# Antibody Fv variants against an ABM domain-containing protein

Target sequence: MEEHFVWVTTRRIRPGTLEDFEKAWRPAIRPQGMHRALAYWSEDGQEITGVSFWDSKEACESWRASEPEAQRRAAMAPYIVEERDGFYRGRELVIPGGSPG

Starting Fv, numbered sequentially along each chain: VH: QVQLVQSGAEVKKPGSSVKVSCKASGYTSPFAEYSWVRQAPGQGLEWIGGINVFTDKPNYNAKFQGRVTITVDKSTTTAYMELSSLRSEDTAVYFCARRDYYTGKFGMDVWGQGTTVTVSS VL: DIQMTQSPSSLSASVGDRVTITCKASQSIYKLLAWYQQKPGKAPKFLIYAASKRASGVPDRFSGSGSGTDFTLTISSLQPEDFATYFCQQDYWLRFTFGQGTKLEIK

The predicted pose of the binder on its target:
Amino acid sequence: MEEHFVWVTTRRIRPGTLEDFEKAWRPAIRPQGMHRALAYWSEDGQEITGVSFWDSKEACESWRASEPEAQRRAAMAPYIVEERDGFYRGRELVIPGGSPG
Amino acid sequence: QVQLVQSGAEVKKPGSSVKVSCKASGYTSPFAEYSWVRQAPGQGLEWIGGINVFTDKPNYNAKFQGRVTITVDKSTTTAYMELSSLRSEDTAVYFCARRDYYTGKFGMDVWGQGTTVTVSS
Amino acid sequence: DIQMTQSPSSLSASVGDRVTITCKASQSIYKLLAWYQQKPGKAPKFLIYAASKRASGVPDRFSGSGSGTDFTLTISSLQPEDFATYFCQQDYWLRFTFGQGTKLEIK
């Protein structure tokens, strides 16, 4: 089983700013060592959860310390009410036709 | 270290327009918003609108929508506010203020000295 | 738009007093509230952000508290230079609004 490092962000945004936030949220370049990213919006559109999957903790930490990421965070900042990060180790759960459970 | 210097006082007739400038000096970041706030004699503060320097996107108080235009010249770090169809109730001191969101300190942290606009016949 | 209501509209107090000014938002603004001090003939001065964080150079006798709809500004020991009008401002909706102001007079 392949284990990967997972960075989860949850952000509440200011009302009426979803379109502006999404424009700022997109990275300018593909982060090195990130192989998957998922985005989820709450039904009211004011909470956004991002889930990114990384080859290693070091790859994620390198990206989070990079100038492109600093600029991305600055661009998002006007729209954010509050945010938090979570860091996890994870693997894909394979559930075949007779799932192992 | 950032200072905001505004253009000088203006006396205008009803129906005309006024354009006030606000030049930022010292260190300036593209991750900032410049707001315009007015104060009529003896009254409180009223937000007119602002502009996000990074996106070049203005945002206006609905009360002023259609009569105000806010712009920024990034090369000179100068914000402008133009208010048209002036009326006597537009007589006020007009302030510009910077909102620097790069550091996460959300608020109008630097203010210009104010520009008095008098609208009279 | 979010209405911001301050109380009292004015007050008088003596040097050394503890003073509390309140600000109520018409809906939750989380902690996205700023306070400003304005002396006659001057531009407003940035005092508090994020409900409780002091701006640079602000004396620690100034403190802010609250979240949601109810906020307070406290001056723990009033000084002669604190004579001013104080404004709250919501920073939650990007159509910013100010409270109507509280005039503090020192006796």
């Amino acid at each position: 089983m392949e284990e990967h490092f997972v960075w989860v962000t949850t952000r509440r945004i200011r009302p009426g700013t979803l379109e502006d936030f999404e424009k700022a949220w997109r990275p300018a370049i593909r982060p090195q060592g990130m192989h998957r990213a998922l985005a989820y919006w709450s039904e009211d559109g004011q909470e956004i959860t991002g889930v990114s999957f990384w080859d290693s903790k070091e790859a994620c930490e390198s990206w989070r310390a990079s100038e492109p990421e600093a600029q991305r965070r600055a661009a998002m900042a006007p729209y954010i009410v509050e945010e938090r990060d979570g860091f996890y180790r994870g693997r894909e759960l394979v559930i075949p036709g007779g799932s192992p459970g | 270290q950032v200072q905001l210097v505004q253009s000088g006082a203006e006396v205008k007739k009803p129906g005309s327009s006024v354009k006030v400038s606000c030049k930022a000096s010292g260190y300036t970041s593209p991750f900032a918003e410049y707001s315009w706030v007015r104060q009529a004699p003896g009254q409180g503060l009223e937000w007119i609108g602002g502009i996000n320097v990074f996106t070049d996107k203005p945002n206006y108080n609905a009360k002023f929508q259609g009569r105000v235009t806010i712009t920024v010249d990034k090369s000179t770090t100068t914000a402008y506010m133009e208010l048209s169809s002036l009326r006597s109730e537009d007589t006020a001191v007009y302030f510009c203020a910077r909102r620097d969101y790069y550091t996460g300190k959300f608020g109008m942290d630097v203010w210009g000295q104010g520009t008095t606009v008098t609208v009279s016949s | 738009d979010i209405q911001m209501t301050q109380s009292p509209s004015s007050l008088s107090a003596s040097v050394g007093d503890r003073v509390t000014i309140t600000c109520k938002a018409s809906q939750s603004i989380y902690k996205l509230l700023a306070w400003y001090q304005q002396k006659p003939g001057k531009a407003p001065k940035f005092l508090i952000y994020a409900a409780s964080k002091r701006a640079s150079g602000v004396p620690d006798r100034f403190s802010g508290s609250g979240s949601g709809t109810d906020f307070t500004l406290t001056i723990s020991s009033l000084q002669p230079e604190d004579f001013a009008t104080y404004f709250c401002q919501q920073d939650y909706w990007l159509r910013f609004t100010f409270g109507q102001g509280t005039k503090l007079e020192i006796k």

All structures and binding outcomes here are computational predictions, and none comes from an assay.

## Heavy-chain loops along the target's E67–I80 stretch

The first variant is H:F31L (H: and L: mark the binder's heavy and light chains, and target residues have no prefix). In the starting design, this CDR-H1 phenylalanine rests against A74 in a target helix. Computed binding goes down sharply, so the start remains the current lead. The variant has no reliable bound structure, but a plausible reading is that leucine covers the helix surface less well than a broad ring.

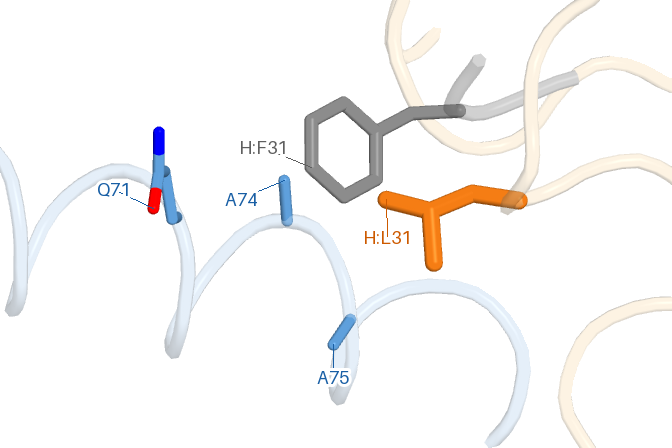
H:F31L near Q71, A74 and A75, with the old side chain in gray, the new one in orange and target residues in blue. Dashes in these pictures mark polar contacts in a single prediction; the description keeps to bonds found in a majority of the models.

H:Y101L replaces a CDR-H3 tyrosine that lies against A77 and P78. The predicted loss is large, and the tyrosine stays. The model cannot place this variant with confidence. Aromatic rings often stack well on proline, which may be what leucine fails to reproduce.

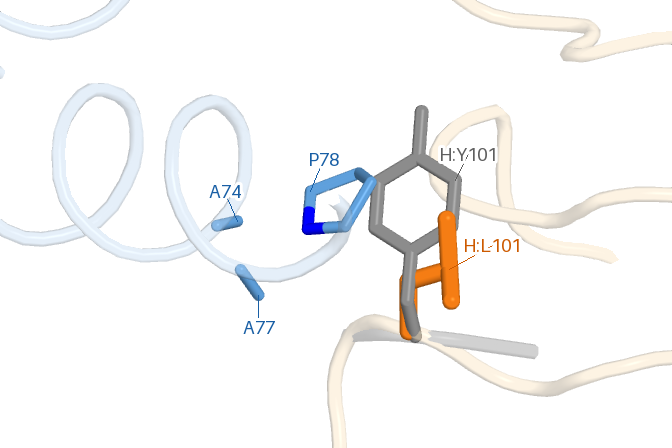
H:Y101L beside target residues A74, A77 and P78.

In the same loop, H:F106R exchanges a phenylalanine touching A77 for arginine. Computed binding goes up, and this variant becomes the current lead. The arginine hydrogen-bonds to the backbone of A77 and I80, while H:Y102 gains a hydrogen bond to E67 and contact with A70. Backbone carbonyls near the end of a helix are good partners for arginine, and these bonds probably outweigh the cost of sitting near the positively charged R14.

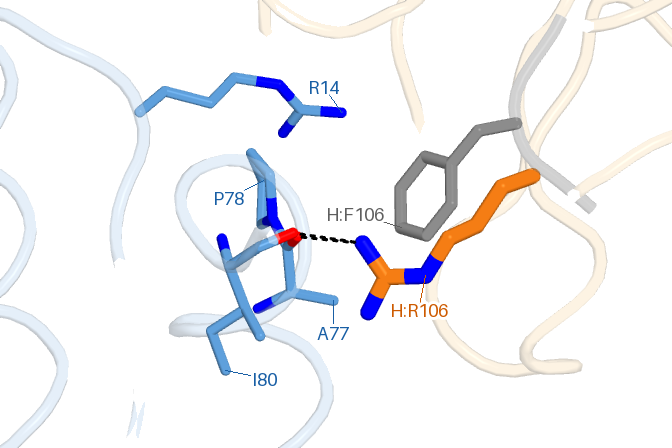
H:F106R with target residues R14, A77, P78 and I80.

H:Y102G removes the side chain that now bonds to E67 and covers A70 and A74. A large predicted loss follows, and the mutation is dropped. There is no dependable pose to inspect. Glycine offers neither a ring nor a hydroxyl, and it may also make CDR-H3 more flexible.

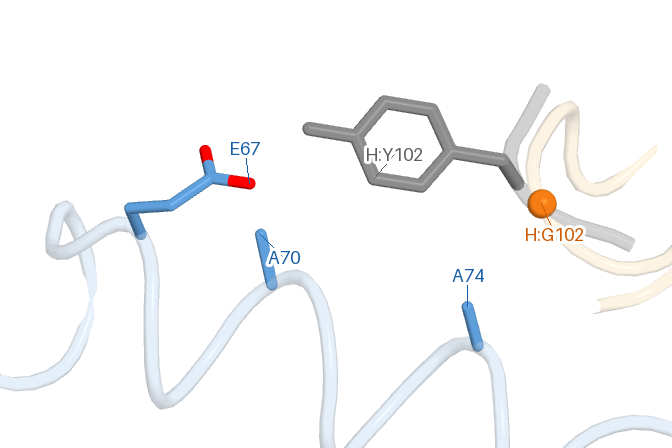
H:Y102G beside target residues E67, A70 and A74.

H:R106Y puts tyrosine in place of the arginine that reaches the backbone of A77 and I80. Computed binding goes down steeply, so arginine is kept. The bound arrangement is uncertain, but a single hydroxyl on a rigid ring seems a poor substitute for a flexible side chain with several hydrogen-bond donors.

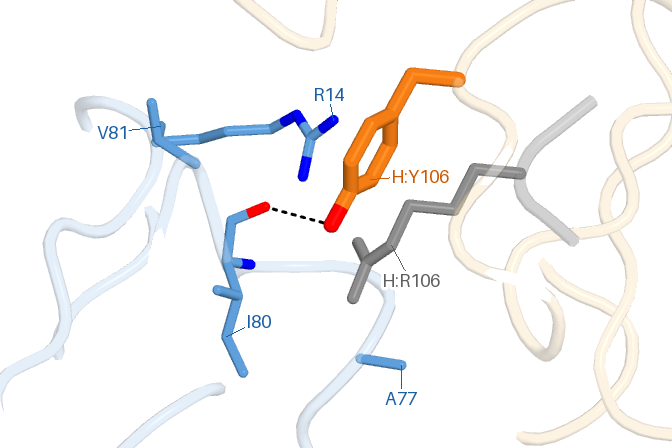
H:R106Y with target residues R14, A77, I80 and V81.

H:R106S swaps the same backbone-binding arginine for a small polar residue. This too is a large predicted loss, and the current lead stands. Serine makes no lasting contact with the target, probably because it is too short. Elsewhere, H:Y102 loses its bond to E67 and H:F31 leaves Q71 and A75. New contacts from H:F54 to Q71 and A74, and a hydrogen bond from L:Y30 to E82, apparently do not compensate.

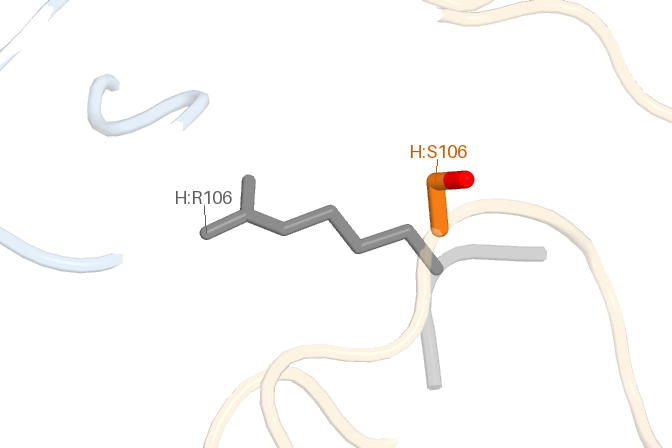
H:R106S, with the previous binder overlaid on the new pose and no target residue near enough to draw.

## The light-chain face and the heavy-chain loops beside it

L:Y30Q alters a CDR-L1 tyrosine that lies across the strand residues R12, V81 and E82. Computed binding goes down a long way, and the tyrosine is retained. No trustworthy pose emerges. Glutamine can still form hydrogen bonds, so the missing feature is probably the ring's flat packing surface.

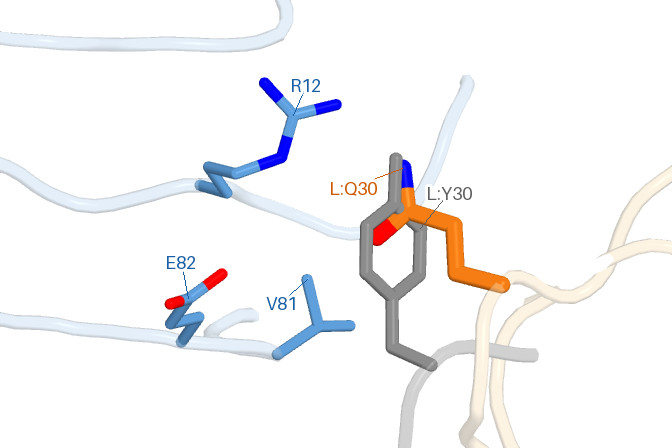
L:Y30Q against target residues R12, V81 and E82.

The variant H:F54L/L:L94F changes a CDR-H2 phenylalanine touching A75 and a CDR-L3 leucine touching R14. The pair gives a predicted gain, and both mutations pass into the current lead. H:L54 keeps the contact with A75, whereas L:F94 has no consistent partner on the target. These contacts do not explain the gain, and neither mutation can be credited alone.

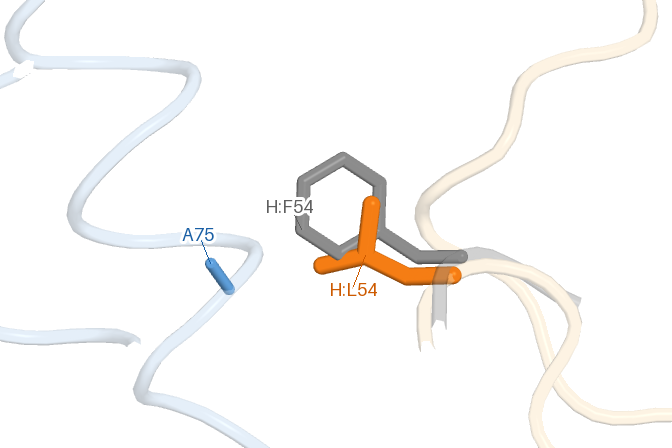
H:F54L next to target residue A75.

In H:N52F/L:L32F, phenylalanines replace an asparagine that grazes P78 and Y79 and a leucine that sits on V81. Computed binding goes down, and neither is kept. H:F52 meets P78 and L:F32 stays on V81, but L:Y30 loses contact with R12 and L:D91 loses its salt bridge to R14. H:R99 is also no longer close to R14. The added bulk may shift the interface, though either ring could be responsible.

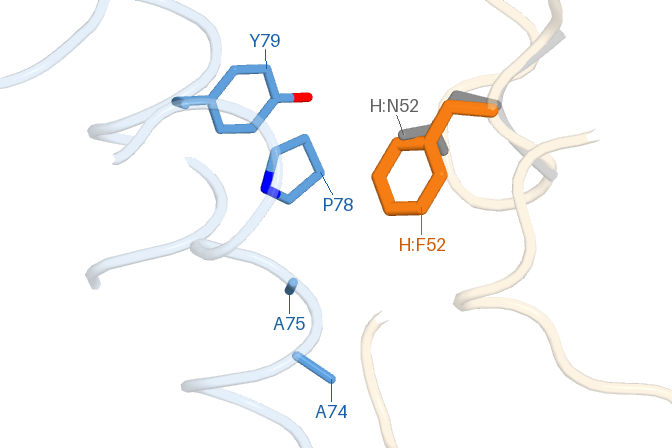
H:N52F among target residues A74, A75, P78 and Y79.

H:L54M/H:T55Y changes neighbors in CDR-H2, a leucine resting on A75 and a threonine just brushing Y79. Computed binding is essentially unchanged, so the current lead stays. Methionine still touches A75, while tyrosine bonds to the A75 backbone and leans on Y79. L:F94 picks up R14 and T17, but H:F31 loses A75 and L:W93 loses P15. The contacts gained and lost may simply cancel.

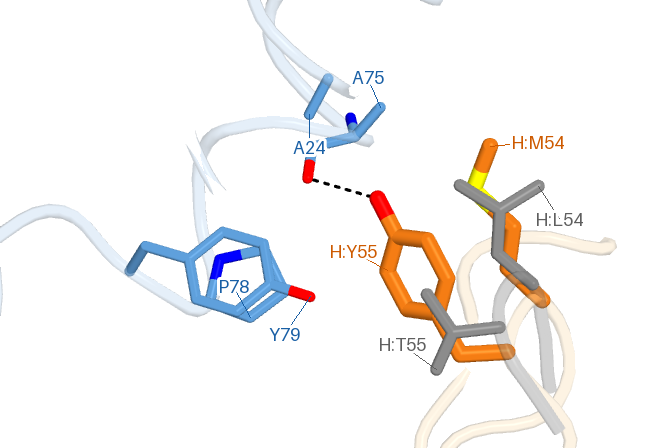
H:L54M/H:T55Y with target residues A24, A75, P78 and Y79.

H:N52D/H:R106Y replaces both the asparagine at the edge of P78 and Y79 and the arginine bonded to A77 and I80. The result is a large predicted loss, and the pair is discarded. The model settles on no convincing complex. H:R106Y alone is already very costly in an earlier lead, so it could account for this result, leaving the aspartate's effect unknown.

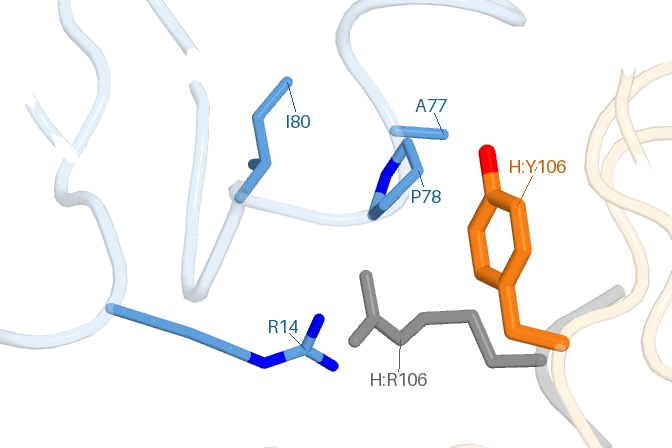
H:R106Y near target residues R14, A77, P78 and I80.

H:F31D puts an acid in place of the ring that, in the current lead, spans Q71, A74 and A75. Computed binding goes down heavily, and phenylalanine stays. The new contacts cannot be modelled reliably, but this patch has no positive charge to pair with a carboxylate. Since hydrophobic leucine also fares badly here, the ring's size and shape probably matter as well.

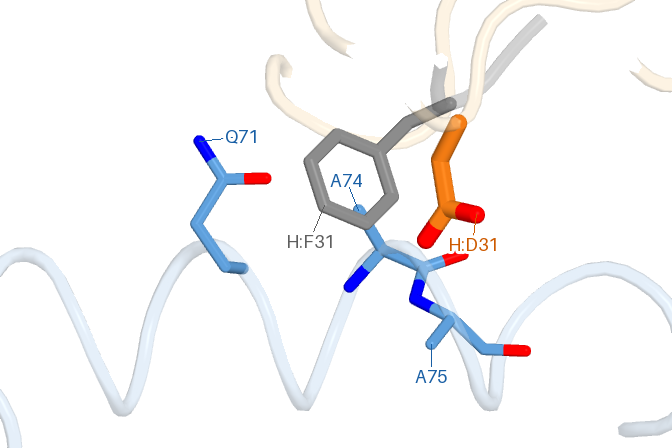
H:F31D facing target residues Q71, A74 and A75.

## Around the target's R14 loop and the acids D20 and E67

L:F96Y adds a hydroxyl to a CDR-L3 ring that only skims R14. There is no clear predicted gain or loss, and the mutation is not carried forward. Tyrosine makes the same marginal contact, suggesting that the hydroxyl finds little to do.

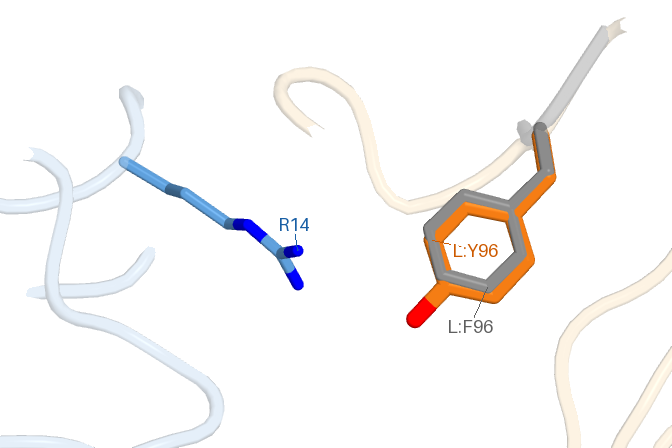
L:F96Y near target residue R14.

H:K57I replaces the CDR-H2 lysine that forms a salt bridge with D20, on a target helix. Computed binding goes down, so the lysine remains. Isoleucine has no persistent contact with the target, and the missing charge pair is the likeliest cause.

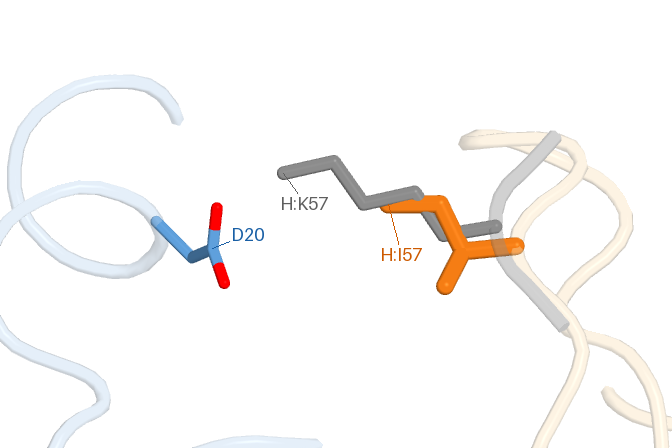
H:K57I opposite target residue D20.

H:R99I changes a CDR-H3 arginine whose positive charge lies close to that of R14. It brings a predicted gain, and the variant becomes the current lead. Isoleucine does not engage the target steadily, and the salt bridge between L:D91 and R14 disappears. Relief of charge repulsion plausibly outweighs that lost bridge. Unlike H:R106, this arginine has no hydrogen bonds to the target to offset its proximity to R14.

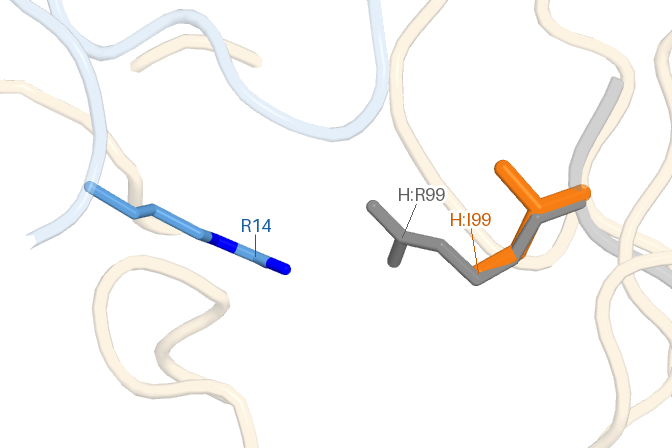
H:R99I near target residue R14.

H:Y102I/L:Y92F changes a tyrosine on each chain. H:Y102 bonds to E67 and lies against E67, A70 and A74, while L:Y92 touches P15 and V81 and bonds to R14 through its own backbone. Computed binding goes down, and both tyrosines are kept. L:F92 preserves the contacts at its position, but H:I102 holds only A74. That points to the heavy-chain mutation, in line with H:Y102G, although this pair does not isolate it.

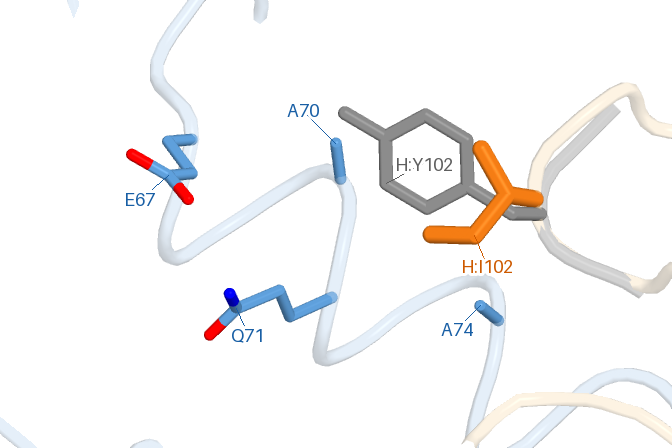
H:Y102I with target residues E67, A70, Q71 and A74.

## The interface as a whole

The best design is H:F54L/H:R99I/H:F106R/L:L94F. It shows a large predicted gain over the start, and its interface is modelled with moderate confidence.

Its sequence: VH: QVQLVQSGAEVKKPGSSVKVSCKASGYTSPFAEYSWVRQAPGQGLEWIGGINVLTDKPNYNAKFQGRVTITVDKSTTTAYMELSSLRSEDTAVYFCARIDYYTGKRGMDVWGQGTTVTVSS VL: DIQMTQSPSSLSASVGDRVTITCKASQSIYKLLAWYQQKPGKAPKFLIYAASKRASGVPDRFSGSGSGTDFTLTISSLQPEDFATYFCQQDYWFRFTFGQGTKLEIK

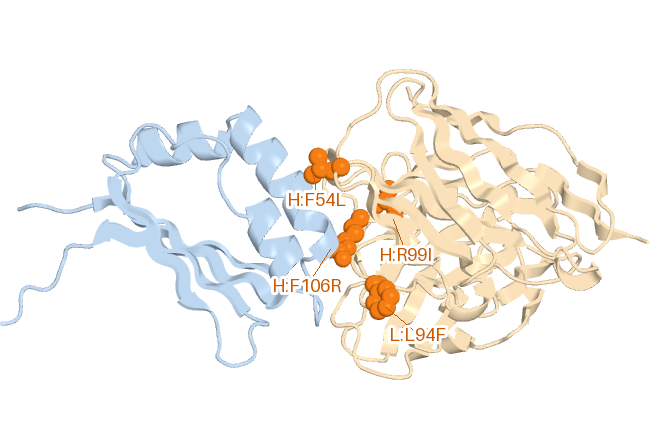
The whole final complex, with the target in pale blue, the binder in pale orange and side chains that differ from the start as orange spheres.

Along the target's alanine-rich helix, the predictions favor aromatic side chains: H:F31 over Q71, A74 and A75, H:Y101 over A74, A77 and P78, and H:Y102 over A70 and A74 with a hydrogen bond to E67. At the helix end they favor H:R106, which bonds to the backbone of A77, P78 and I80 and outranks phenylalanine, tyrosine and serine.

On the strands, they favor the ring of L:Y30 across R12, V81 and E82, with L:L32 alongside on V81. The modelled hold on the target loop comes from the backbones of L:D91 and L:Y92 at R14 and the rings of L:Y92 and L:W93 at P15. The preferred charges are a positive H:K57 opposite D20 and a neutral H:I99 near R14. H:L54 and L:F94 are supported only as a pair.

The predictions argue against shrinking the rings at H:F31, H:Y101, H:Y102 or L:Y30, against enlarging H:N52 and L:L32 together, and against placing a positive charge near R14 unless it also makes hydrogen bonds to the target.